Student: The target is UPF0045 protein ECM15 from Eremothecium gossypii: MSKLHTLVDICMVPLGTSSPSVSDYVTKIEKRIRESHLKSTMHSFGTTIEGPWDEVMSLIGQLHEYSHELGYVRIHTEMRLGTRTDKQQTAQDKVDVVEKKLSDY

The starting antibody Fv, numbered sequentially along each chain, is: VH: QVELVQSGAEVKKPGESLKISCKGSGYTFTKYDIGWVRQAPGKGLEWMGIIFLLSGDTRYSPSFQGQVTISADKSISTAYLQWSSLKASDTAMYYCARTNEPYIVTALRYWGQGTLVTVSS VL: DIALTQPASVSGSPGQSITISCTGTSSDIGGFFSVSWYQQHPGKAPKLMIYEDSKRPSGVSNRFSGSKSGNTASLTISGLQAEDEADYYCSSRASKEVYLVFGGGTKLTVL

Structure prediction before any mutation:
Amino acid sequence: MSKLHTLVDICMVPLGTSSPSVSDYVTKIEKRIRESHLKSTMHSFGTTIEGPWDEVMSLIGQLHEYSHELGYVRIHTEMRLGTRTDKQQTAQDKVDVVEKKLSDY
Amino acid sequence: QVELVQSGAEVKKPGESLKISCKGSGYTFTKYDIGWVRQAPGKGLEWMGIIFLLSGDTRYSPSFQGQVTISADKSISTAYLQWSSLKASDTAMYYCARTNEPYIVTALRYWGQGTLVTVSS
Amino acid sequence: DIALTQPASVSGSPGQSITISCTGTSSDIGGFFSVSWYQQHPGKAPKLMIYEDSKRPSGVSNRFSGSKSGNTASLTISGLQAEDEADYYCSSRASKEVYLVFGGGTKLTVL
């Protein structure tokens, strides 16, 4: 069981559906993420989630199961995730570092 | 069978410290979160706070921030609620409860039997 | 912070249906956050009756149903029985923090 600090950006997409209700799906997924105890930030191309590896990966698995409970039979998830062991870094820390460096121009 | 067993009733005086326990069994202890709920005599339920058992992080309701400490010993599947200095107003029943889903904090599925804490001179 | 308002008491006769309301705000019940309901008999721990607005845990009678509309959640008990006499609490999550809020509770009396 890994407690490795994980920062992931995910985008979950139902496949093989002719339904116009993609925004309804995205809303239900975001609601479930926000009901978790993990820190998250929604943005235009997905949602950033952070926490221990095992919790993050388990939540993503739960989101897939939840998607199937909602009646979507095929789900494609794109993820960009990172870990590091030389210091703790949150999603906001990454943004703060870049903003600080930009202000030094 | 999922079970939460709490330590026994306590009779204390104001100013004394206290640590009560909640032992979980029948499930993987670190996959769920444990919350603490207070119920003063004849009153309703009050959320006190929660511990995320994998990370060890805690979150408190504003009314209890700085008033109690929530902790756990994962090696014995036990969560704790602790006061450094009890007040008479701490007289209440205290419940531990496990979340319904792993890492989702919206509902409390399994409850301990409660620990009655009486604080009087 | 967030207050969930329930009637202090409700009553019904055996066999009737009764509904207990729980009213919050758009930042809790009316927003993204799910509602749960708990039953508590005197001297006993609370028992989860409804989660995710309308789902029942295993072992909970289908006489219990939950719904949510706008800022109000409702628990409905059909076919009222003597053992349903208890206190009932709704709960929802505070929007920005990881903690729950309980309603003030409703005492159900079966006449």

Tutor: Every structure and every effect on binding here is predicted by computer, not measured.

Student: Judge the candidate with tyrosine in place of heavy-chain Ser55, glycine in place of light-chain Phe32 and leucine in place of light-chain Phe33: does binding drop?

Tutor: No, predicted binding holds steady. The serine only grazes the target, whereas tyrosine lies against target Met1, Lys3, Pro52 and Glu55 and hydrogen-bonds to Asp54. Glycine gives up packing on target Lys31 and Arg34, while leucine still meets Glu35. Gains and losses may cancel, and the starting design remains the parent sequence.

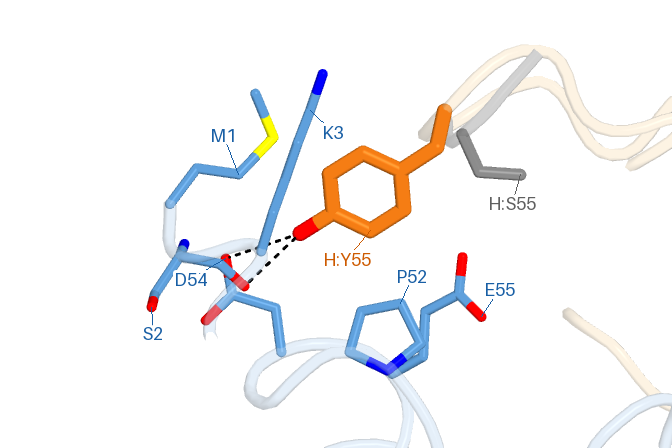
Tyrosine (orange) in place of heavy-chain Ser55 (gray, overlaid on the new pose), with target Met1, Lys3, Pro52, Asp54 and Glu55 in blue. Here and below, any dashes link polar atoms that lie close in one sampled model; only those that persist from model to model count as bonds in the text.

Student: True or false: leucine in place of heavy-chain Phe52, with those same two light-chain changes, would boost affinity.

Tutor: False; predicted affinity stays level, and the parent sequence stands. Leucine takes over the ring's contact with target His37, while both altered light-chain residues now only brush target Lys31 and Glu35.

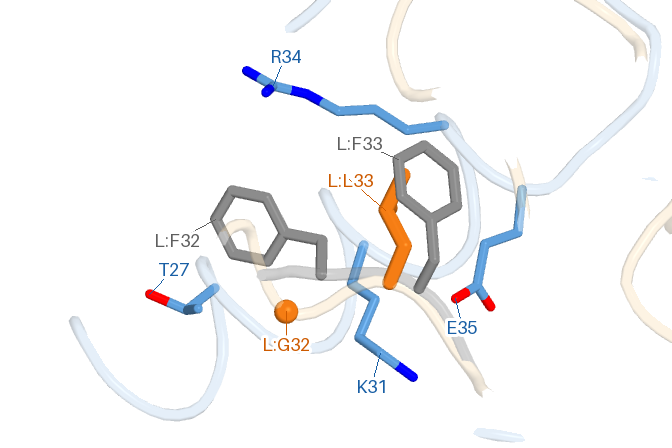
Glycine and leucine in place of light-chain Phe32 and Phe33, with target Lys31, Arg34 and Glu35.

Student: Does tyrosine in place of heavy-chain Ser55 strengthen binding by itself?

Tutor: No, modelled binding gets weaker. Tyrosine again hydrogen-bonds to target Asp54, but heavy-chain Leu54 loses its contact with target Glu55, and light-chain Ser34 its hydrogen bond to target Lys31. Accommodating the ring may disturb existing contacts.

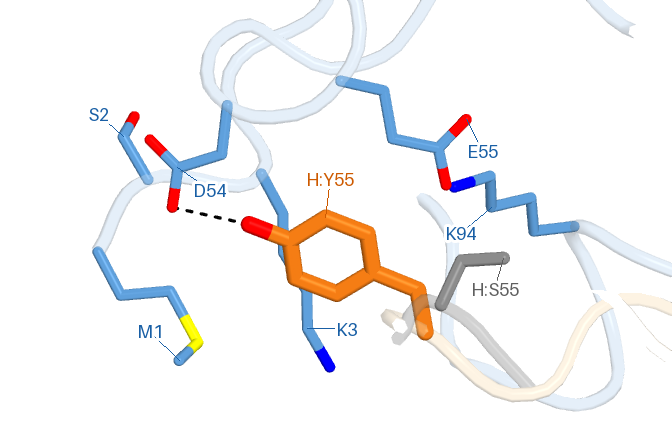
Tyrosine in place of heavy-chain Ser55, overlaid, with target Met1, Lys3, Asp54, Glu55 and Lys94.

Student: Does the candidate with valine in place of heavy-chain Leu54 lose affinity?

Tutor: Yes, a loss is predicted. Valine still touches target Asp54 and Glu55, but being shorter, it may fill this site less well. Two light-chain contacts also disappear, Phe33 with target Glu35 and Ser34 with target Lys31.

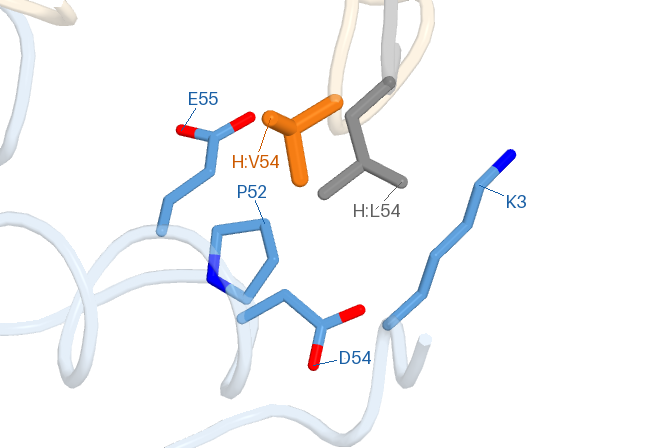
Valine in place of heavy-chain Leu54, with target Lys3, Pro52, Asp54 and Glu55.

Student: How does threonine in place of light-chain Val98 look for binding?

Tutor: Poor; computed binding deteriorates. This CDR-L3 valine rests against target His37, whereas threonine, similar in shape but polar, makes no lasting contact. Heavy-chain Tyr103 also loses its packing and backbone hydrogen bond with that histidine, suggesting that valine helps organize the site.

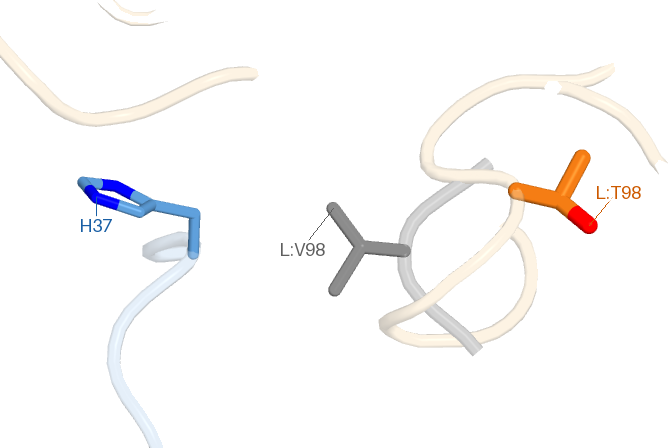
Threonine in place of light-chain Val98, with target His37.

Student: Judge isoleucine in place of light-chain Gly30: does binding drop?

Tutor: No, it is expected to hold steady. Neither residue keeps in contact with the target, so the added bulk seems to have nothing to grip. The parent sequence is unchanged.

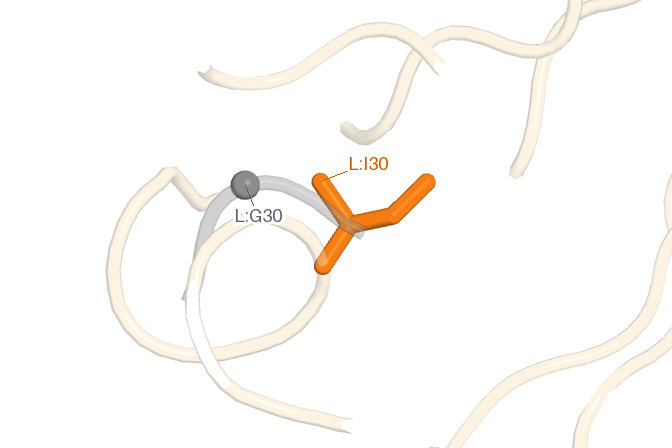
Isoleucine in place of light-chain Gly30, with no target residue near enough to show.

Student: True or false: tyrosine in place of heavy-chain Leu54 would boost affinity.

Tutor: True, predicted affinity goes up. Tyrosine keeps leucine's contacts with target Asp54 and Glu55, extends to Lys3 and Pro52, and adds hydrogen bonds to target Asp54, Lys3 and the Ser2 backbone. A ring with a polar tip plausibly suits this charged patch. This becomes the parent sequence.

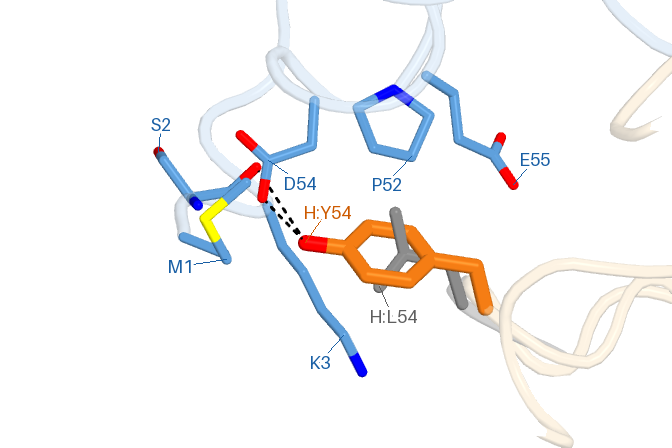
Tyrosine in place of heavy-chain Leu54, with target Ser2, Lys3, Pro52, Asp54 and Glu55.

Student: Does binding strengthen with asparagine in place of heavy-chain Phe52, leucine in place of heavy-chain Tyr103 and arginine in place of light-chain Ser34?

Tutor: No, it is predicted to weaken. Asparagine adds hydrogen bonds to target His37 and Glu55, and leucine preserves the tyrosine's contacts. Arginine forms a salt bridge with target Glu35 but approaches the positive Arg32, which loses its salt bridge to heavy-chain Glu101. Repulsion may contribute, though no change is isolated.

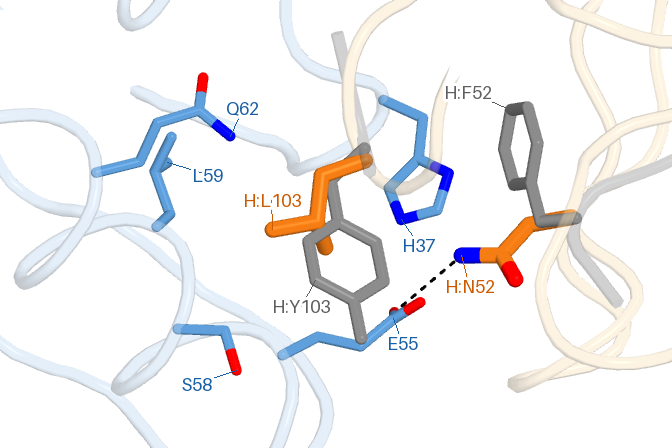
Asparagine and leucine in place of heavy-chain Phe52 and Tyr103, with target His37, Glu55, Ser58 and Leu59.

Student: Does the candidate with just leucine in place of heavy-chain Phe52 lose affinity?

Tutor: No, it gains predicted affinity and becomes the parent sequence. Both side chains lie against target His37, and heavy-chain Tyr103 stops packing there, so the contacts do not explain the gain.

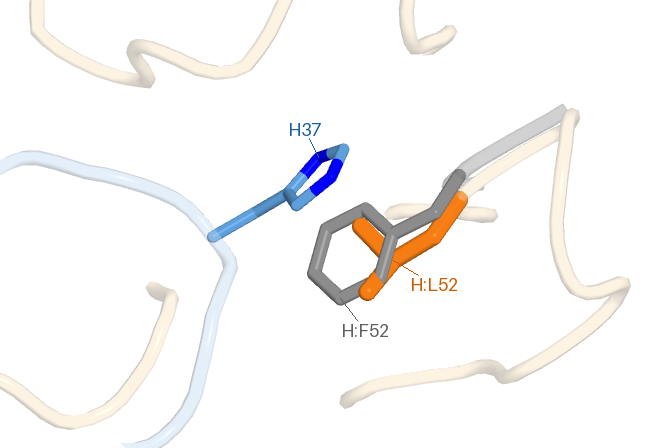
Leucine in place of heavy-chain Phe52, with target His37.

Student: How does isoleucine in place of light-chain Phe32 look?

Tutor: Unremarkable, with modelled binding about the same, so it is not kept. The ring's packing against target Lys31 and Arg34 gives way to glancing contacts, while heavy-chain Ile104 reaches target Gln62, perhaps compensating.

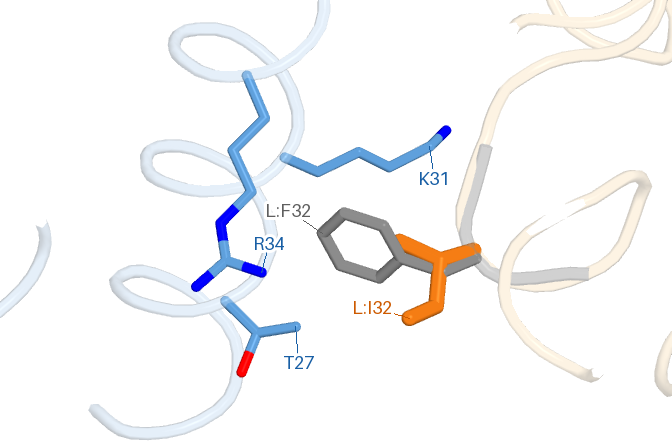
Isoleucine in place of light-chain Phe32, with target Thr27, Lys31 and Arg34.

Student: Judge glycine in place of light-chain Phe32 alone: does binding drop?

Tutor: Yes, predicted binding drops. The same ring contacts go, and heavy-chain Tyr103 also comes away from target Glu55. Since isoleucine is tolerated, glycine's flexibility in CDR-L1 may matter more than the missing ring, a cost that the earlier combinations could mask.

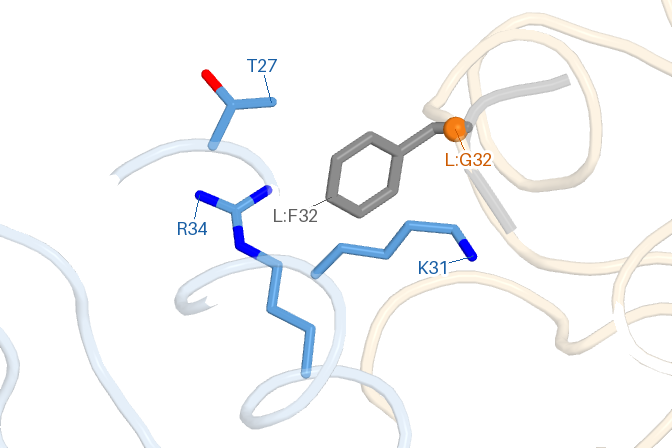
Glycine in place of light-chain Phe32, with target Thr27, Lys31 and Arg34.

Student: True or false: this parent sequence would gain affinity from tyrosine in place of heavy-chain Ser55, plus glycine and leucine in place of light-chain Phe32 and Phe33.

Tutor: False; computed affinity falls sharply. Tyrosine now hydrogen-bonds to target His5 and Gln88, while the two light-chain positions give up packing on target Lys31, Arg34 and Glu35. Heavy-chain Pro102 also loses its backbone hydrogen bond to target Gln62. The same trio is neutral in the starting design, so its effect depends on the surrounding sequence.

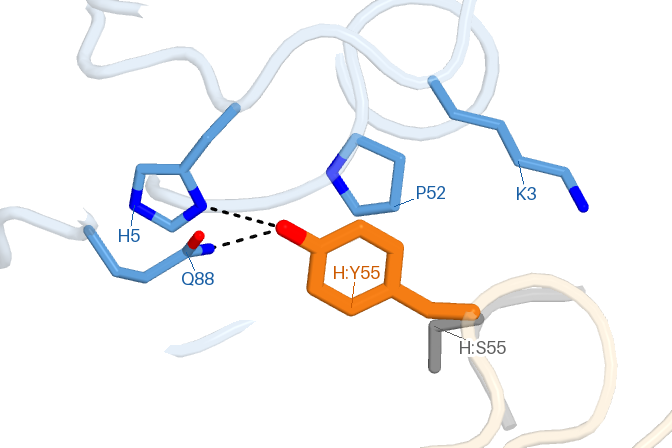
Tyrosine in place of heavy-chain Ser55, with target Lys3, His5, Pro52 and Gln88.

Student: Does binding strengthen with leucine in place of heavy-chain Tyr54, arginine in place of heavy-chain Glu101 and isoleucine in place of light-chain Phe32?

Tutor: Yes, predicted binding strengthens, and all three enter the parent sequence. Leucine forfeits the tyrosine's hydrogen bonds but rests on target Met1, Lys3 and Glu55. Isoleucine trades ring packing for a backbone hydrogen bond to target Lys31. The glutamate only skims target Gln62, and arginine sits near the like-charged Arg32. These contacts hardly explain a gain. Heavy-chain Ile104 newly meets target Leu59 and Gln62, so CDR-H3 may seat better, but no single change can take the credit.

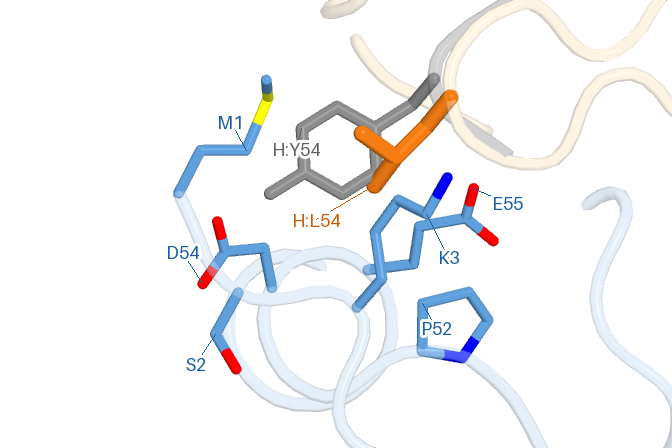
Leucine in place of heavy-chain Tyr54, with target Met1, Lys3, Asp54 and Glu55.

Student: Is affinity lost with tyrosine, alanine and tryptophan in place of light-chain Ile32, Ser34 and Lys96, respectively?

Tutor: Yes, the predicted loss is large. The antibody cannot be placed reliably, so its new contacts are unknown. Alanine lacks the hydroxyl that serine offers target Glu35, but either bulky ring could also be responsible.

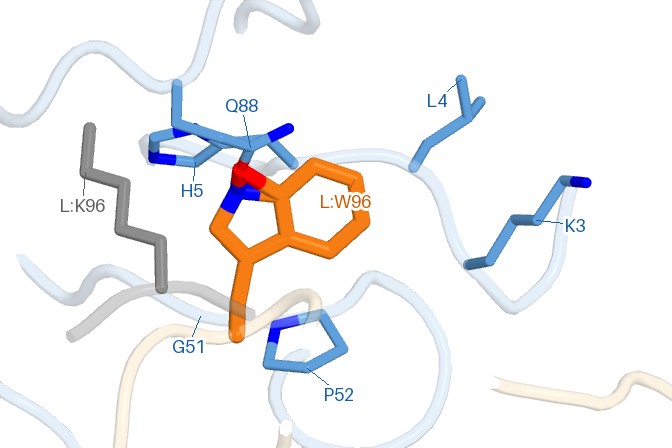
Tryptophan in place of light-chain Lys96, overlaid, with target Lys3, His5, Pro52 and Gln88.

Student: How does serine in place of light-chain Ile29 look, with glutamine in place of both light-chain Phe33 and Lys96?

Tutor: Poor; modelled binding deteriorates. The isoleucine and phenylalanine together cover target Glu30, Lys31, Arg34 and Glu35, and their polar replacements scarcely make contact. Charged side chains have carbon stems that nonpolar groups can lean on. Losing that packing may outweigh removing the lysine's charge near target Arg34.

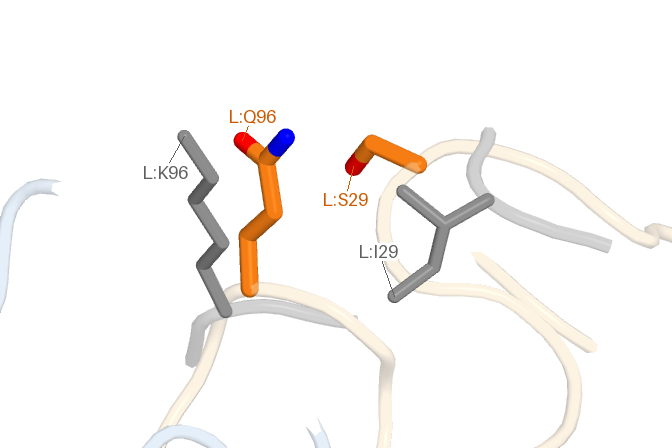
Serine and glutamine in place of light-chain Ile29 and Lys96, overlaid, with no target residue near enough to show.

Student: Judge histidine in place of heavy-chain Ile104: does binding drop?

Tutor: Yes, predicted binding drops steeply. Isoleucine nestles among target Arg32, Glu35, Ser36, Leu59 and Gln62. Histidine forms new hydrogen bonds but leaves the first two, and heavy-chain Asp33 loses its hold on target His37. The site appears to prefer a branched, nonpolar side chain.

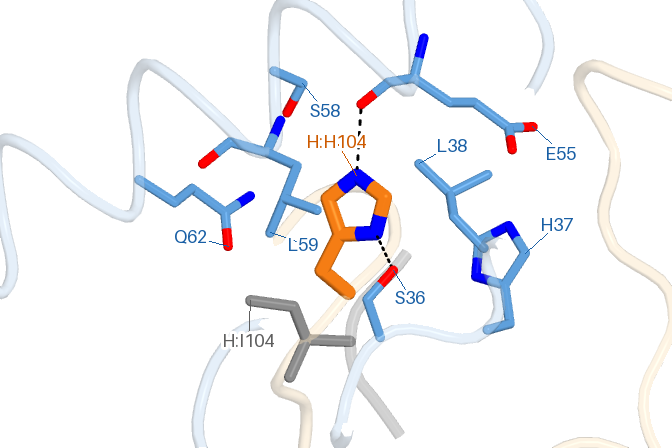
Histidine in place of heavy-chain Ile104, with target Ser36, Leu38, Glu55, Leu59 and Gln62.

Student: True or false: aspartate in place of light-chain Lys96 would boost affinity.

Tutor: False; expected affinity stays level, and lysine remains. Reversing the charge creates a salt bridge with target Arg34, but light-chain Asp28 loses its own bridge to that arginine. One partner seems simply to replace another.

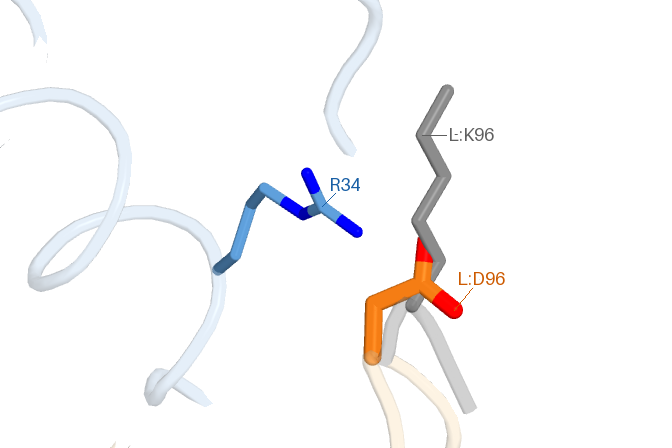
Aspartate in place of light-chain Lys96, with target Arg34.

Student: Does leucine in place of heavy-chain Pro102 strengthen binding?

Tutor: No, computed binding gets much weaker. The backbone hydrogen bond to target Gln62 survives, but heavy-chain Asp33 parts from target His37. Proline's rigid ring may hold CDR-H3 in a shape that nearby contacts depend on.

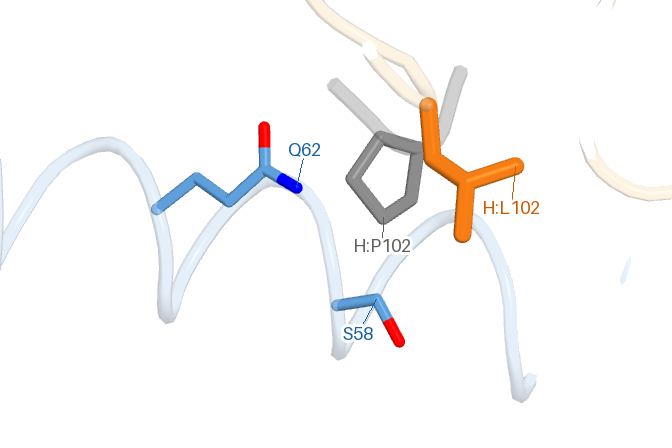
Leucine in place of heavy-chain Pro102, with target Ser58 and Gln62.

Student: Is affinity lost with histidine in place of heavy-chain Leu54, glutamine in place of heavy-chain Tyr103 and tryptophan in place of light-chain Gly31?

Tutor: Yes, a great deal of predicted affinity is lost, and no trustworthy arrangement of the complex emerges. The changes remove leucine's packing near the target's N-terminus and the ring against target His37, Glu55 and Ser58, while adding bulk near target Lys31. Their effects cannot be separated.

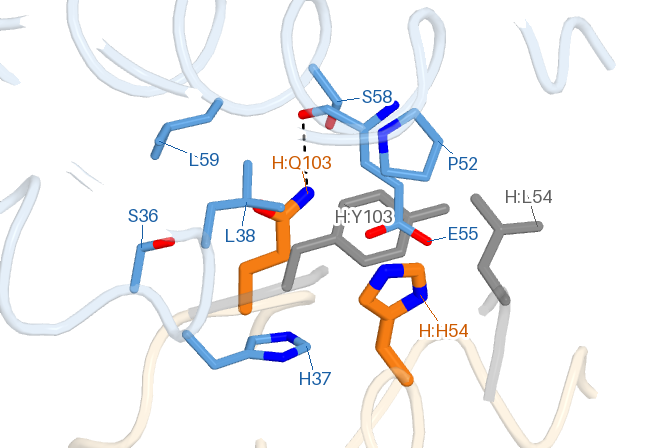
Histidine and glutamine in place of heavy-chain Leu54 and Tyr103, with target His37, Pro52, Glu55 and Ser58.

Student: Which design is best overall?

Tutor: The one with leucine in place of heavy-chain Phe52, arginine in place of heavy-chain Glu101 and isoleucine in place of light-chain Phe32, with heavy-chain Leu54 restored. It is predicted to bind far better than the starting design, through a confidently modelled interface.

Its sequence is: VH: QVELVQSGAEVKKPGESLKISCKGSGYTFTKYDIGWVRQAPGKGLEWMGIILLLSGDTRYSPSFQGQVTISADKSISTAYLQWSSLKASDTAMYYCARTNRPYIVTALRYWGQGTLVTVSS VL: DIALTQPASVSGSPGQSITISCTGTSSDIGGIFSVSWYQQHPGKAPKLMIYEDSKRPSGVSNRFSGSKSGNTASLTISGLQAEDEADYYCSSRASKEVYLVFGGGTKLTVL

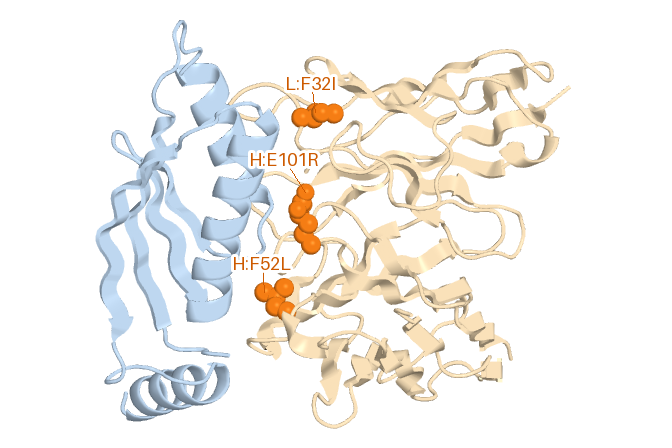
The whole final complex, with the target pale blue, the antibody pale orange and side chains that differ from the start as orange spheres.

Student: What does this target want from a binder?

Tutor: The predictions favor a grip centered on the target stretch from Lys31 to His37. In CDR-H3 they favor rigid Pro102 and nonpolar Ile104, with heavy-chain Tyr103 and Val105 pairing their backbones with target His37 and Glu35. Around that histidine they favor a hydrogen bond from heavy-chain Asp33 and aliphatic packing from heavy-chain Leu52 and light-chain Val98.

Along the target's charged helix, the favored design keeps nonpolar light-chain Ile29 and Phe33, while light-chain Ser34 and Arg93 hydrogen-bond to target Glu35. Light-chain position 32 accepts phenylalanine or isoleucine. At heavy-chain position 54, tyrosine beats leucine as a single change, though the best design has leucine together with heavy-chain Arg101 and light-chain Ile32.

The predictions disfavor valine at heavy-chain 54, tyrosine at heavy-chain 55, glycine at light-chain 32, threonine at light-chain 98, and especially leucine at heavy-chain 102 or histidine at heavy-chain 104. Extra hydrogen bonds and salt bridges tend to bring no predicted benefit when they displace existing contacts.